# Nanobody edits at an interface with tryptophan synthase

The target was tryptophan synthase from Paenibacillaceae: MMSSMRSPLNVEAYRAAQERGEALLVGYLVAGDPTIEESFEMIQASAQAGIDIIELGVPSPDPFIDGEVIKRAHKRALDAGASASEGLLDLWRRVRREVPRPIWAMGYKNELVDEGLYRRLVSEGLIDALVLPDSSLEEQIRIQREVGESGIDVIRFINSGMDDATIREICDGATIIYAQSYSGTTGDPMASVNGLSVLCDRIRPHLPEGLLVAGFGLRSPDRVGKAVQSGFDGAVVGSVLVSRCENREKDYLYRLVAEMKLETMGSSTRG

The starting nanobody, numbered sequentially rather than by an antibody scheme, was: EVQLVESGGGLVQAGGSLRLSCVASGILLSNTLMAWYRQPPGNERDWVATIFDDLIKYADSVKGRFTVSRDNAKNTLYLQMNSLEPEDTATYYCWDYSTQIWGQGTLVTVSS

In silico complex, binder last:
Amino acid sequence: MMSSMRSPLNVEAYRAAQERGEALLVGYLVAGDPTIEESFEMIQASAQAGIDIIELGVPSPDPFIDGEVIKRAHKRALDAGASASEGLLDLWRRVRREVPRPIWAMGYKNELVDEGLYRRLVSEGLIDALVLPDSSLEEQIRIQREVGESGIDVIRFINSGMDDATIREICDGATIIYAQSYSGTTGDPMASVNGLSVLCDRIRPHLPEGLLVAGFGLRSPDRVGKAVQSGFDGAVVGSVLVSRCENREKDYLYRLVAEMKLETMGSSTRG
Amino acid sequence: EVQLVESGGGLVQAGGSLRLSCVASGILLSNTLMAWYRQPPGNERDWVATIFDDLIKYADSVKGRFTVSRDNAKNTLYLQMNSLEPEDTATYYCWDYSTQIWGQGTLVTVSS
Repeated sequence: MMSSMRSPLNVEAYRAAQERGEALLVGYLVAGDPTIEESFEMIQASAQAGIDIIELGVPSPDPFIDGEVIKRAHKRALDAGASASEGLLDLWRRVRREVPRPIWAMGYKNELVDEGLYRRLVSEGLIDALVLPDSSLEEQIRIQREVGESGIDVIRFINSGMDDATIREICDGATIIYAQSYSGTTGDPMASVNGLSVLCDRIRPHLPEGLLVAGFGLRSPDRVGKAVQSGFDGAVVGSVLVSRCENREKDYLYRLVAEMKLETMGSSTRG
Repeated sequence: EVQLVESGGGLVQAGGSLRLSCVASGILLSNTLMAWYRQPPGNERDWVATIFDDLIKYADSVKGRFTVSRDNAKNTLYLQMNSLEPEDTATYYCWDYSTQIWGQGTLVTVSS
């Protein structure tokens, strides 16, 4: 047992990727974008093309942290009827049933926490992790205590602008870390290979059993490859996949994901 | 319904060559990400190569000696293995990312 993660599905996805000599590829898509049915097809295609973990976005009327591509996706999903009381849960149940991948629910506190959606998702066994980018460390710790016995991981965040004492504090008790080479809006590119490697080296000593994932701004297969070469256990891709959904380009989404997955291989011997 | 069947394994002397085949049924290989793996006796399965369309990536241990190709008309993935070494002795498997199915494997023994 080399992982502190609470979700059995997250543990198995990591173990299976390690056995294949791969880093994890996490794909972000907005639930219900561009329509409920097309959203399911895009999610399924991404998994078939090599996505190991589906990060599924809960639509918000005010996605203030996200860049313009993802903001438009939230609007399309809401216009398509992906609300918490109807289309959203039906889509989520279908994905859980038909797409055999861990699901990480990503959303804002208002929709996921304040409106209670996360408790529905947990009680129905529909998620493996929570991603709450507008939450504080204290809120993340509190929610982790609440959902940890249900086998759910609550993701924490680190960026390169944080000092070492802050990084150490965030890593204490963490199971999954999203790391970004530079703090900024979603969609900012990671700076350089050296910047990624430095950030990884600053975090890894404090996260011996946890999953370390490079997040935000990985817009190309080359960038995924650089994150993997820098020592991250996985890479998150988002806005470029969402652009394919906006344009209804399922075949191009498939090809892009497959190219990104190729970049996760040959990362070295186990380690 | 989906099946992957490897063949072409056997006994070969060091320095020799073999070509392995992975024949797919129930799925078109041209539409999916595929890989070759190998499992040396008593060891874990090791990645050999991955192919999608014309994009191919190889493990460092086999670069320059092994070549992956496919024949879409025969729905077959190939692994051409040249300059074989005793360390290449393993059961070789093909893997399909779309269905997450392994083949049954074909044994390659490289004698010195």

All structures and effects described here were predicted rather than measured, and may not reflect real binding.

## CDR1 and CDR3 near target Q48 and Y254

It would seem that T32Y with S98F left predicted affinity lower than in the parent, here the starting design. Binder Y32 packed against target Q48, whereas T32 had only grazed target Y254. Binder F98 kept the serine's contact with target Q48, added A47 and P100, and hydrogen-bonded through its backbone to R101. Binder L33 gained a backbone bond to target Q48, but binder N31 lost its bond to target Y254, so a shift in CDR1 may have outweighed the new packing.

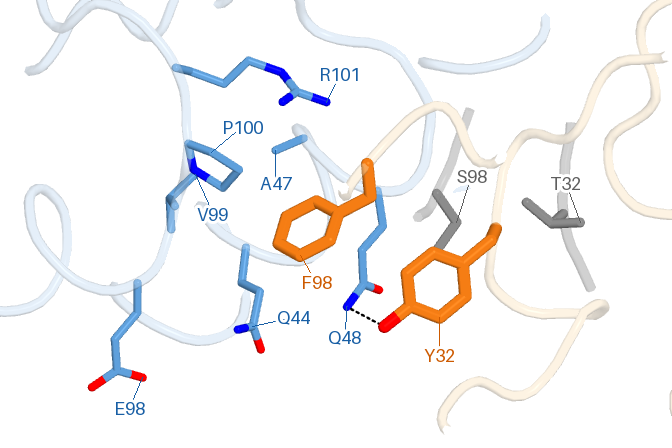
S98F and T32Y near target A47, Q48, P100 and R101, with old side chains in gray, new ones in orange and target residues in blue. Throughout, dashed lines are the polar contacts of just the one model drawn; some don't hold up in repeat predictions, and the text doesn't count them.

Modelled binding deteriorated sharply after Y97R with S98F. In the parent, Y97 hydrogen-bonded to target E22 and lay against K261 and M265. The mutant could not be placed reliably, so its contacts were unknown; a positive charge beside target K261 may have been unfavorable.

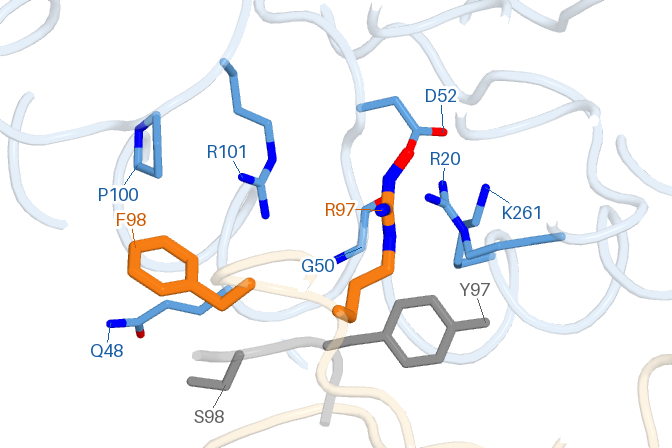
Y97R and S98F, with target R20, Q48, D52, R101 and K261.

Expected affinity after N31G with S98F was greatly reduced, and no dependable binding geometry emerged. Glycine could in principle keep the backbone bond from binder N31 to target Y254, but its flexibility may have loosened CDR1. Its effect could not be separated from that of S98F.

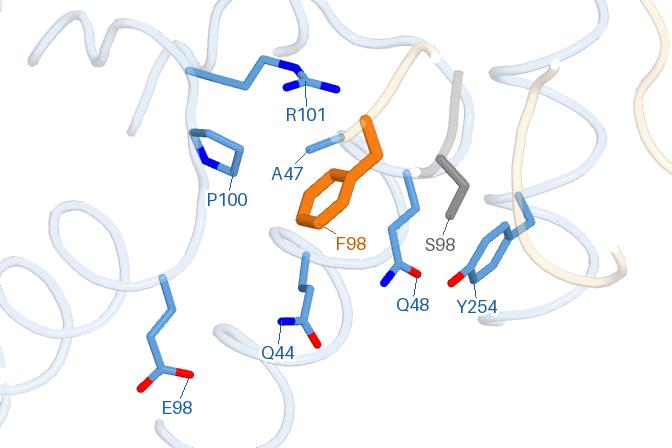
S98F, with target Q44, A47, Q48, P100 and Y254.

## CDR2 near target L262, and the neighboring loops

Upon L55I with K57V, the complex was predicted to form far less readily, and its arrangement was uncertain. Both parent residues touched target L262, with binder L55 also reaching target E259 and binder K57 bonding to the backbone of target M265. Valine cannot make that side-chain bond, and β-branched residues may have fitted this helix poorly.

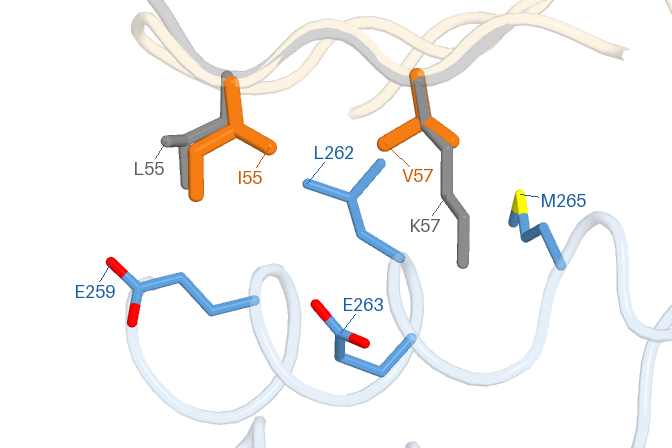
K57V and L55I laid onto the parent's pose, beside target E259, L262, E263 and M265.

S98L with Q100E registered as possibly neutral for predicted affinity. Binder L98 touched target Q48 as serine had, while binder E100 lost the glutamine's hydrogen bond to target R101 and scarcely reached it, despite their opposite charges. Binder Y97 moved from target E22 to G50, binder L33 gained target M265, and binder F52 lost target R255. These changes may have cancelled out, and the parent was retained.

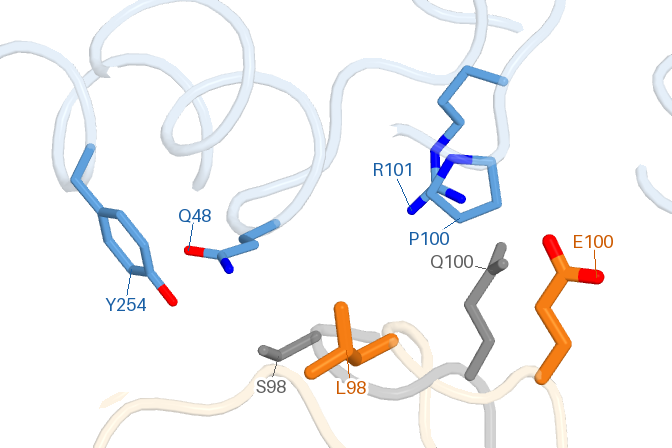
S98L and Q100E, with target Q48, P100 and R101.

T32Y with T50I appeared to leave computed affinity about where it was, and neither edit was kept. Binder I50 met target L262 and M265 just as threonine had, suggesting that this nonpolar patch accepted either. Binder Y32 packed more fully on target Y254 than T32 had, but binder N31 again lost its backbone bond there.

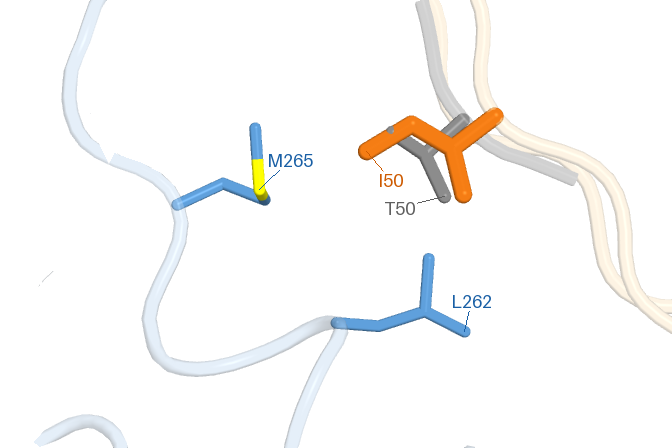
T50I beside target L262 and M265.

## CDR2 and CDR3 around target A47 to D52

Predicted binding improved greatly after F52Y with Y97W, and this mutant became the parent. Binder W97 gave up the tyrosine's contacts with target E22 and M265, kept K261, spread over R20, A49, G50 and D52, and hydrogen-bonded to the A47 backbone. Binder Y52 kept target R255 and A258 while exchanging Y254 for E259. The broad indole, with its NH donor, plausibly suited a surface of small residues and accessible backbone, although either edit could have contributed.

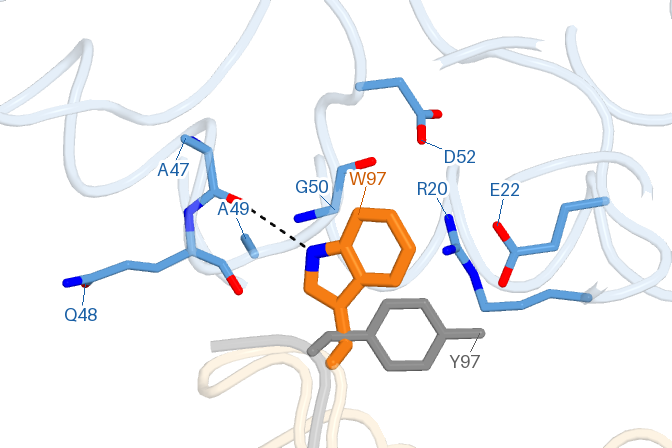
Y97W among target R20, E22, A47, A49, G50 and D52.

Modelled affinity after W97N with T99L was again much improved, and both edits were carried forward. Binder N97 gave up the indole's packing but hydrogen-bonded to the backbone of target A47 and Q48 and, through its own backbone, to R101. Binder L99 only brushed target P100, where T99 had made no steady contact. Binder L33 gained a backbone bond to target Q48 and packing on A49 and M265. Meanwhile, binder Y37 lost its bond to target R20, and binder Y52 left target R255 and E259. A compact polar residue at binder position 97 may have let the loops settle closer to the target backbone.

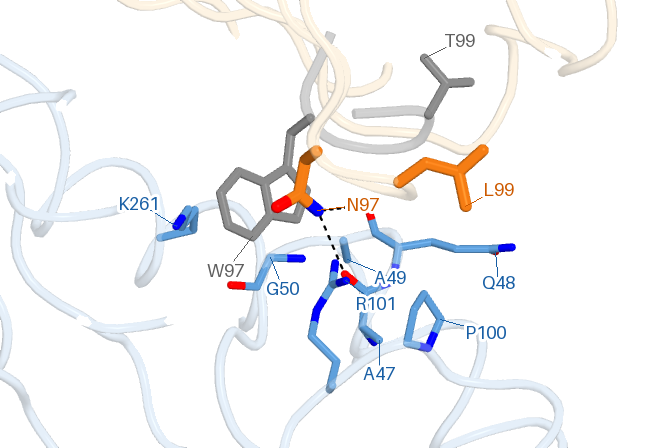
W97N and T99L, with target A47, Q48, P100 and R101.

Upon K57T with S98E, the complex was expected to form much less readily, and no trustworthy pose was found. In the parent, K57 rested on target L262 and the S98 backbone bonded to target R101. Threonine may have been too short to replace lysine, or glutamate may have been costly to desolvate at the interface.

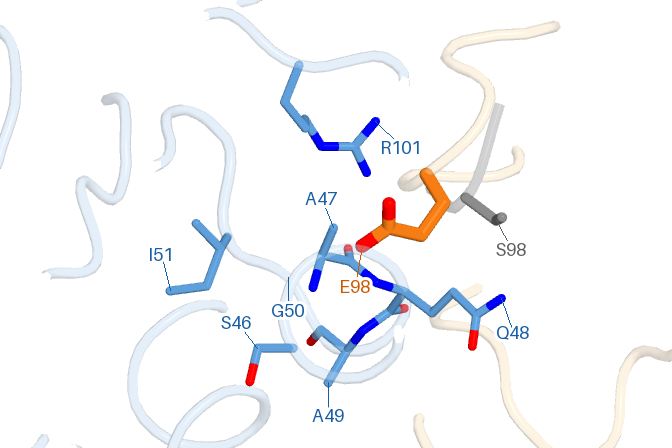
S98E laid onto the parent's pose, near target A47, Q48 and R101.

## CDR1 and its neighbors between target A49 and M265

L33V with W95Y was flagged for a possible large loss of predicted affinity. The parent's L33 bonded to the backbone of target Q48 and bridged A49, K261 and M265, while binder W95 lay against target R20. The mutant's contacts could not be resolved, but both edits shrank a side chain and may have left gaps.

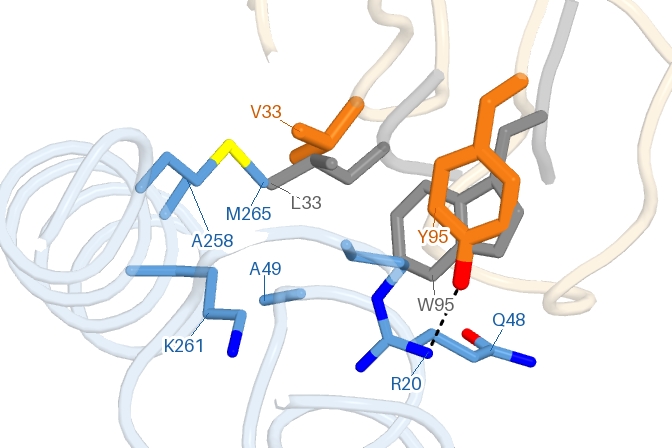
L33V and W95Y, with target R20, A49, K261 and M265.

It would seem that L33V with D54R also left modelled affinity far lower. Binder V33 touched target A258 in place of all the leucine's partners. Binder D54 had formed a salt bridge with target R255, whereas the like-charged R54 found no stable partner. Binder Y37 slipped from target E22 back to R20, binder Y52 moved from target A49 to R255, and binder N31 regained target Y254. This suggested a partial return to the earlier seating, for which either edit might have been responsible.

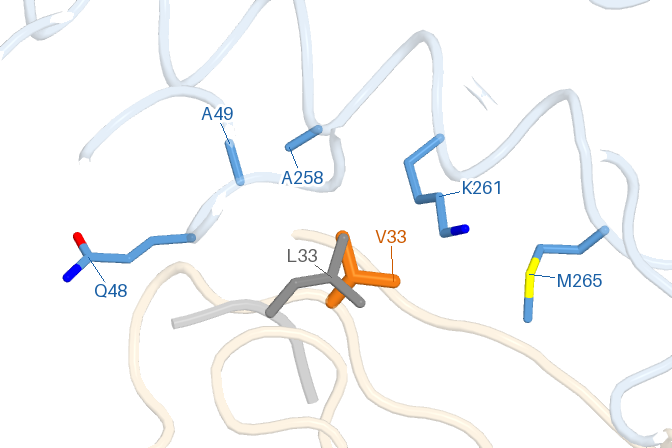
L33V among target Q48, A49, A258, K261 and M265.

Computed binding deteriorated severely after L33E with S98D, leaving no well-defined complex. A carboxylate at binder position 33 would probably be poorly solvated against target A49 and M265, even with K261 nearby. Aspartate added further charge where the backbone of binder S98 had bonded to target R101.

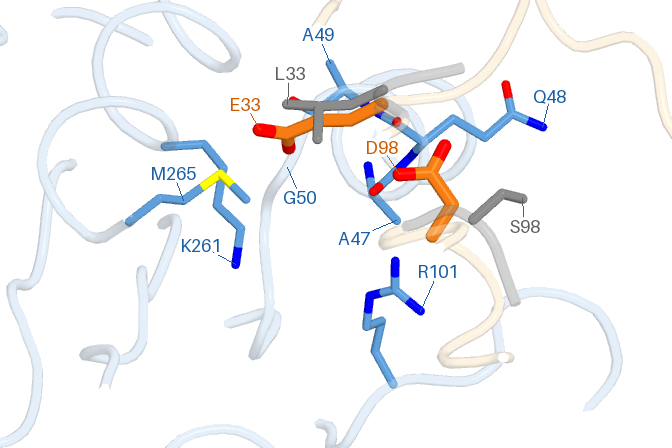
L33E and S98D laid onto the parent's pose, with target A49, R101, K261 and M265.

## The loops around target A47, Q48 and R101

Predicted affinity after L29V with N97R was strongly reduced, and the binder's position was unresolved. Binder L29 had made no lasting contact, whereas N97 had bonded to target A47, Q48 and R101. Arginine was therefore the likelier cause, perhaps through its charge and shape rather than bulk alone, since tryptophan had been accommodated.

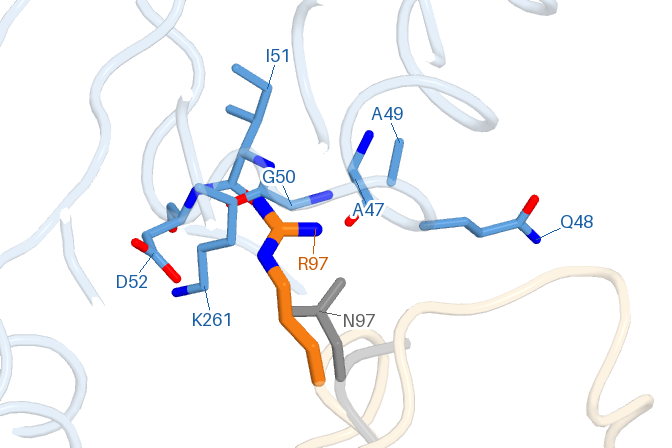
N97R laid onto the parent's pose, near target A47, Q48, D52 and K261.

Upon Y52I with S98T, the modelled complex formed less readily. Both positions kept their partners: binder I52 touched target A49, Y254 and A258, and the binder T98 backbone bonded to target R101. The cost may have been indirect, as binder L33 lost its bond to target Q48 and its packing on A49, and binder L55 lost target E259.

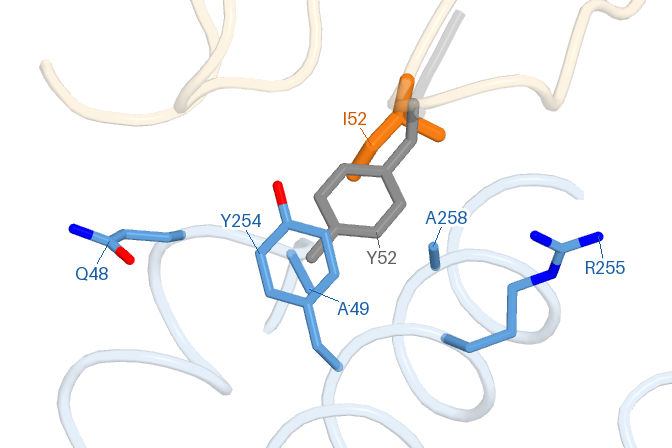
Y52I, with target A49, Y254, R255 and A258.

For K57L with S98D, the prediction pointed to a possible steep loss of affinity. No reliable pose showed what became of the contacts from binder K57 to target L262 or from binder S98 to target R101. Leucine could in principle supply nonpolar packing, so the missing positive charge or the added negative one may have mattered.

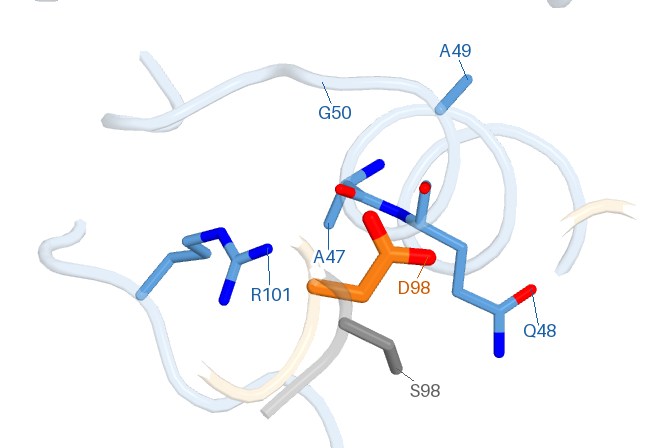
S98D laid onto the parent's pose, beside target A47, Q48 and R101.

L28I with S98F appeared to leave expected affinity higher, and the mutant became the parent. Binder position 28 made no steady contact before or after. Binder F98 kept the backbone bond to target R101 and added packing across Q44, A47, Q48, V99 and P100, while binder N97 gained a further bond to target R101. S98F had earlier appeared in mutants that fared worse, so its value may have depended on the seating that came with N97 and L99, or been masked by its earlier partner edits.

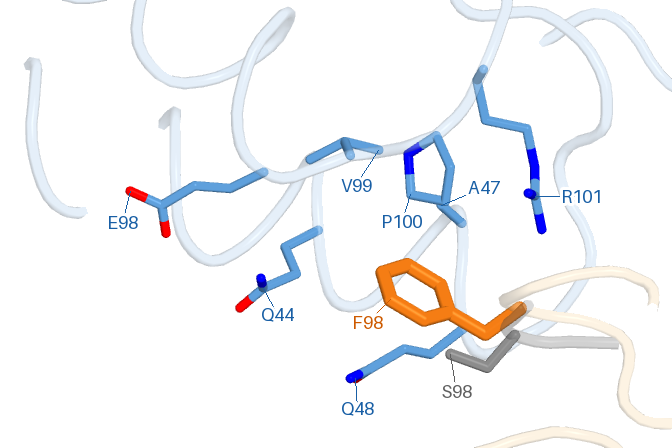
S98F against target Q44, A47, Q48, V99, P100 and R101.

Predicted binding deteriorated after F98S with Q100N, and the parent was kept. Binder S98 preserved the backbone bond to target R101 but lost the ring's packing. Binder Q100 had hydrogen-bonded to target D52, whereas the shorter N100 only skimmed target E12, A16 and R20. The result was consistent with a useful phenylalanine, though the lost bond could also have explained it.

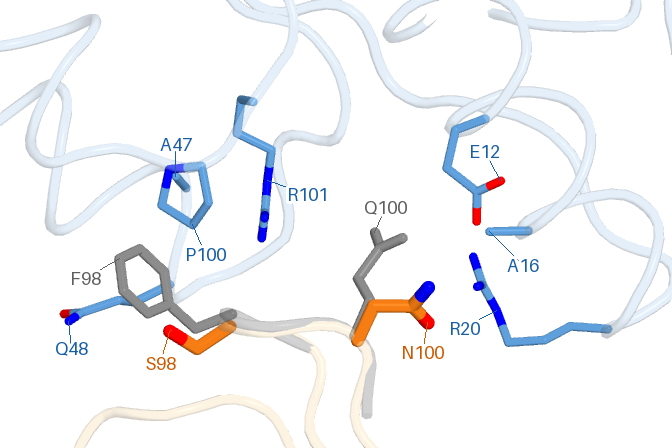
F98S and Q100N, with target E12, A16, R20, Q48, P100 and R101.

## The whole interface

The best design carried L28I, F52Y, Y97N, S98F and T99L, and was predicted to bind far better than the start, with a confidently modelled interface. Its sequence was: EVQLVESGGGLVQAGGSLRLSCVASGIILSNTLMAWYRQPPGNERDWVATIYDDLIKYADSVKGRFTVSRDNAKNTLYLQMNSLEPEDTATYYCWDNFLQIWGQGTLVTVSS

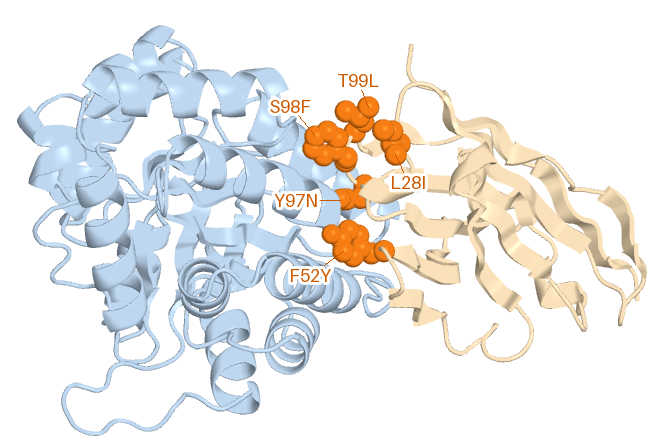
The whole final complex, with the target in pale blue, the binder in pale orange and side chains that differ from the start as orange spheres.

The predictions favored a binder that gripped target A47, Q48 and R101 through CDR3: a compact hydrogen-bonding asparagine at position 97 and, alongside it, a phenylalanine at 98 reaching from target Q44 to P100. Binder Q100 added a bond to target D52. Leucine at binder position 33 and tyrosine at 52 linked target A49 to the helix bearing A258, while binder W47, T50 and L55 covered the patch around target L262 and M265. At the edges, binder Y37 and W95 lay against target R20, and binder D54 and K57 formed salt bridges with target R255 and E263, respectively.

Because edits came in pairs, preferences at single positions remained inferences. With that limit, the predictions disfavored binders with arginine at 97, an acidic residue at 98, a shorter or charged residue at 33, isoleucine at 52, a reversed charge at 54, a smaller ring at 95, or no lysine at 57.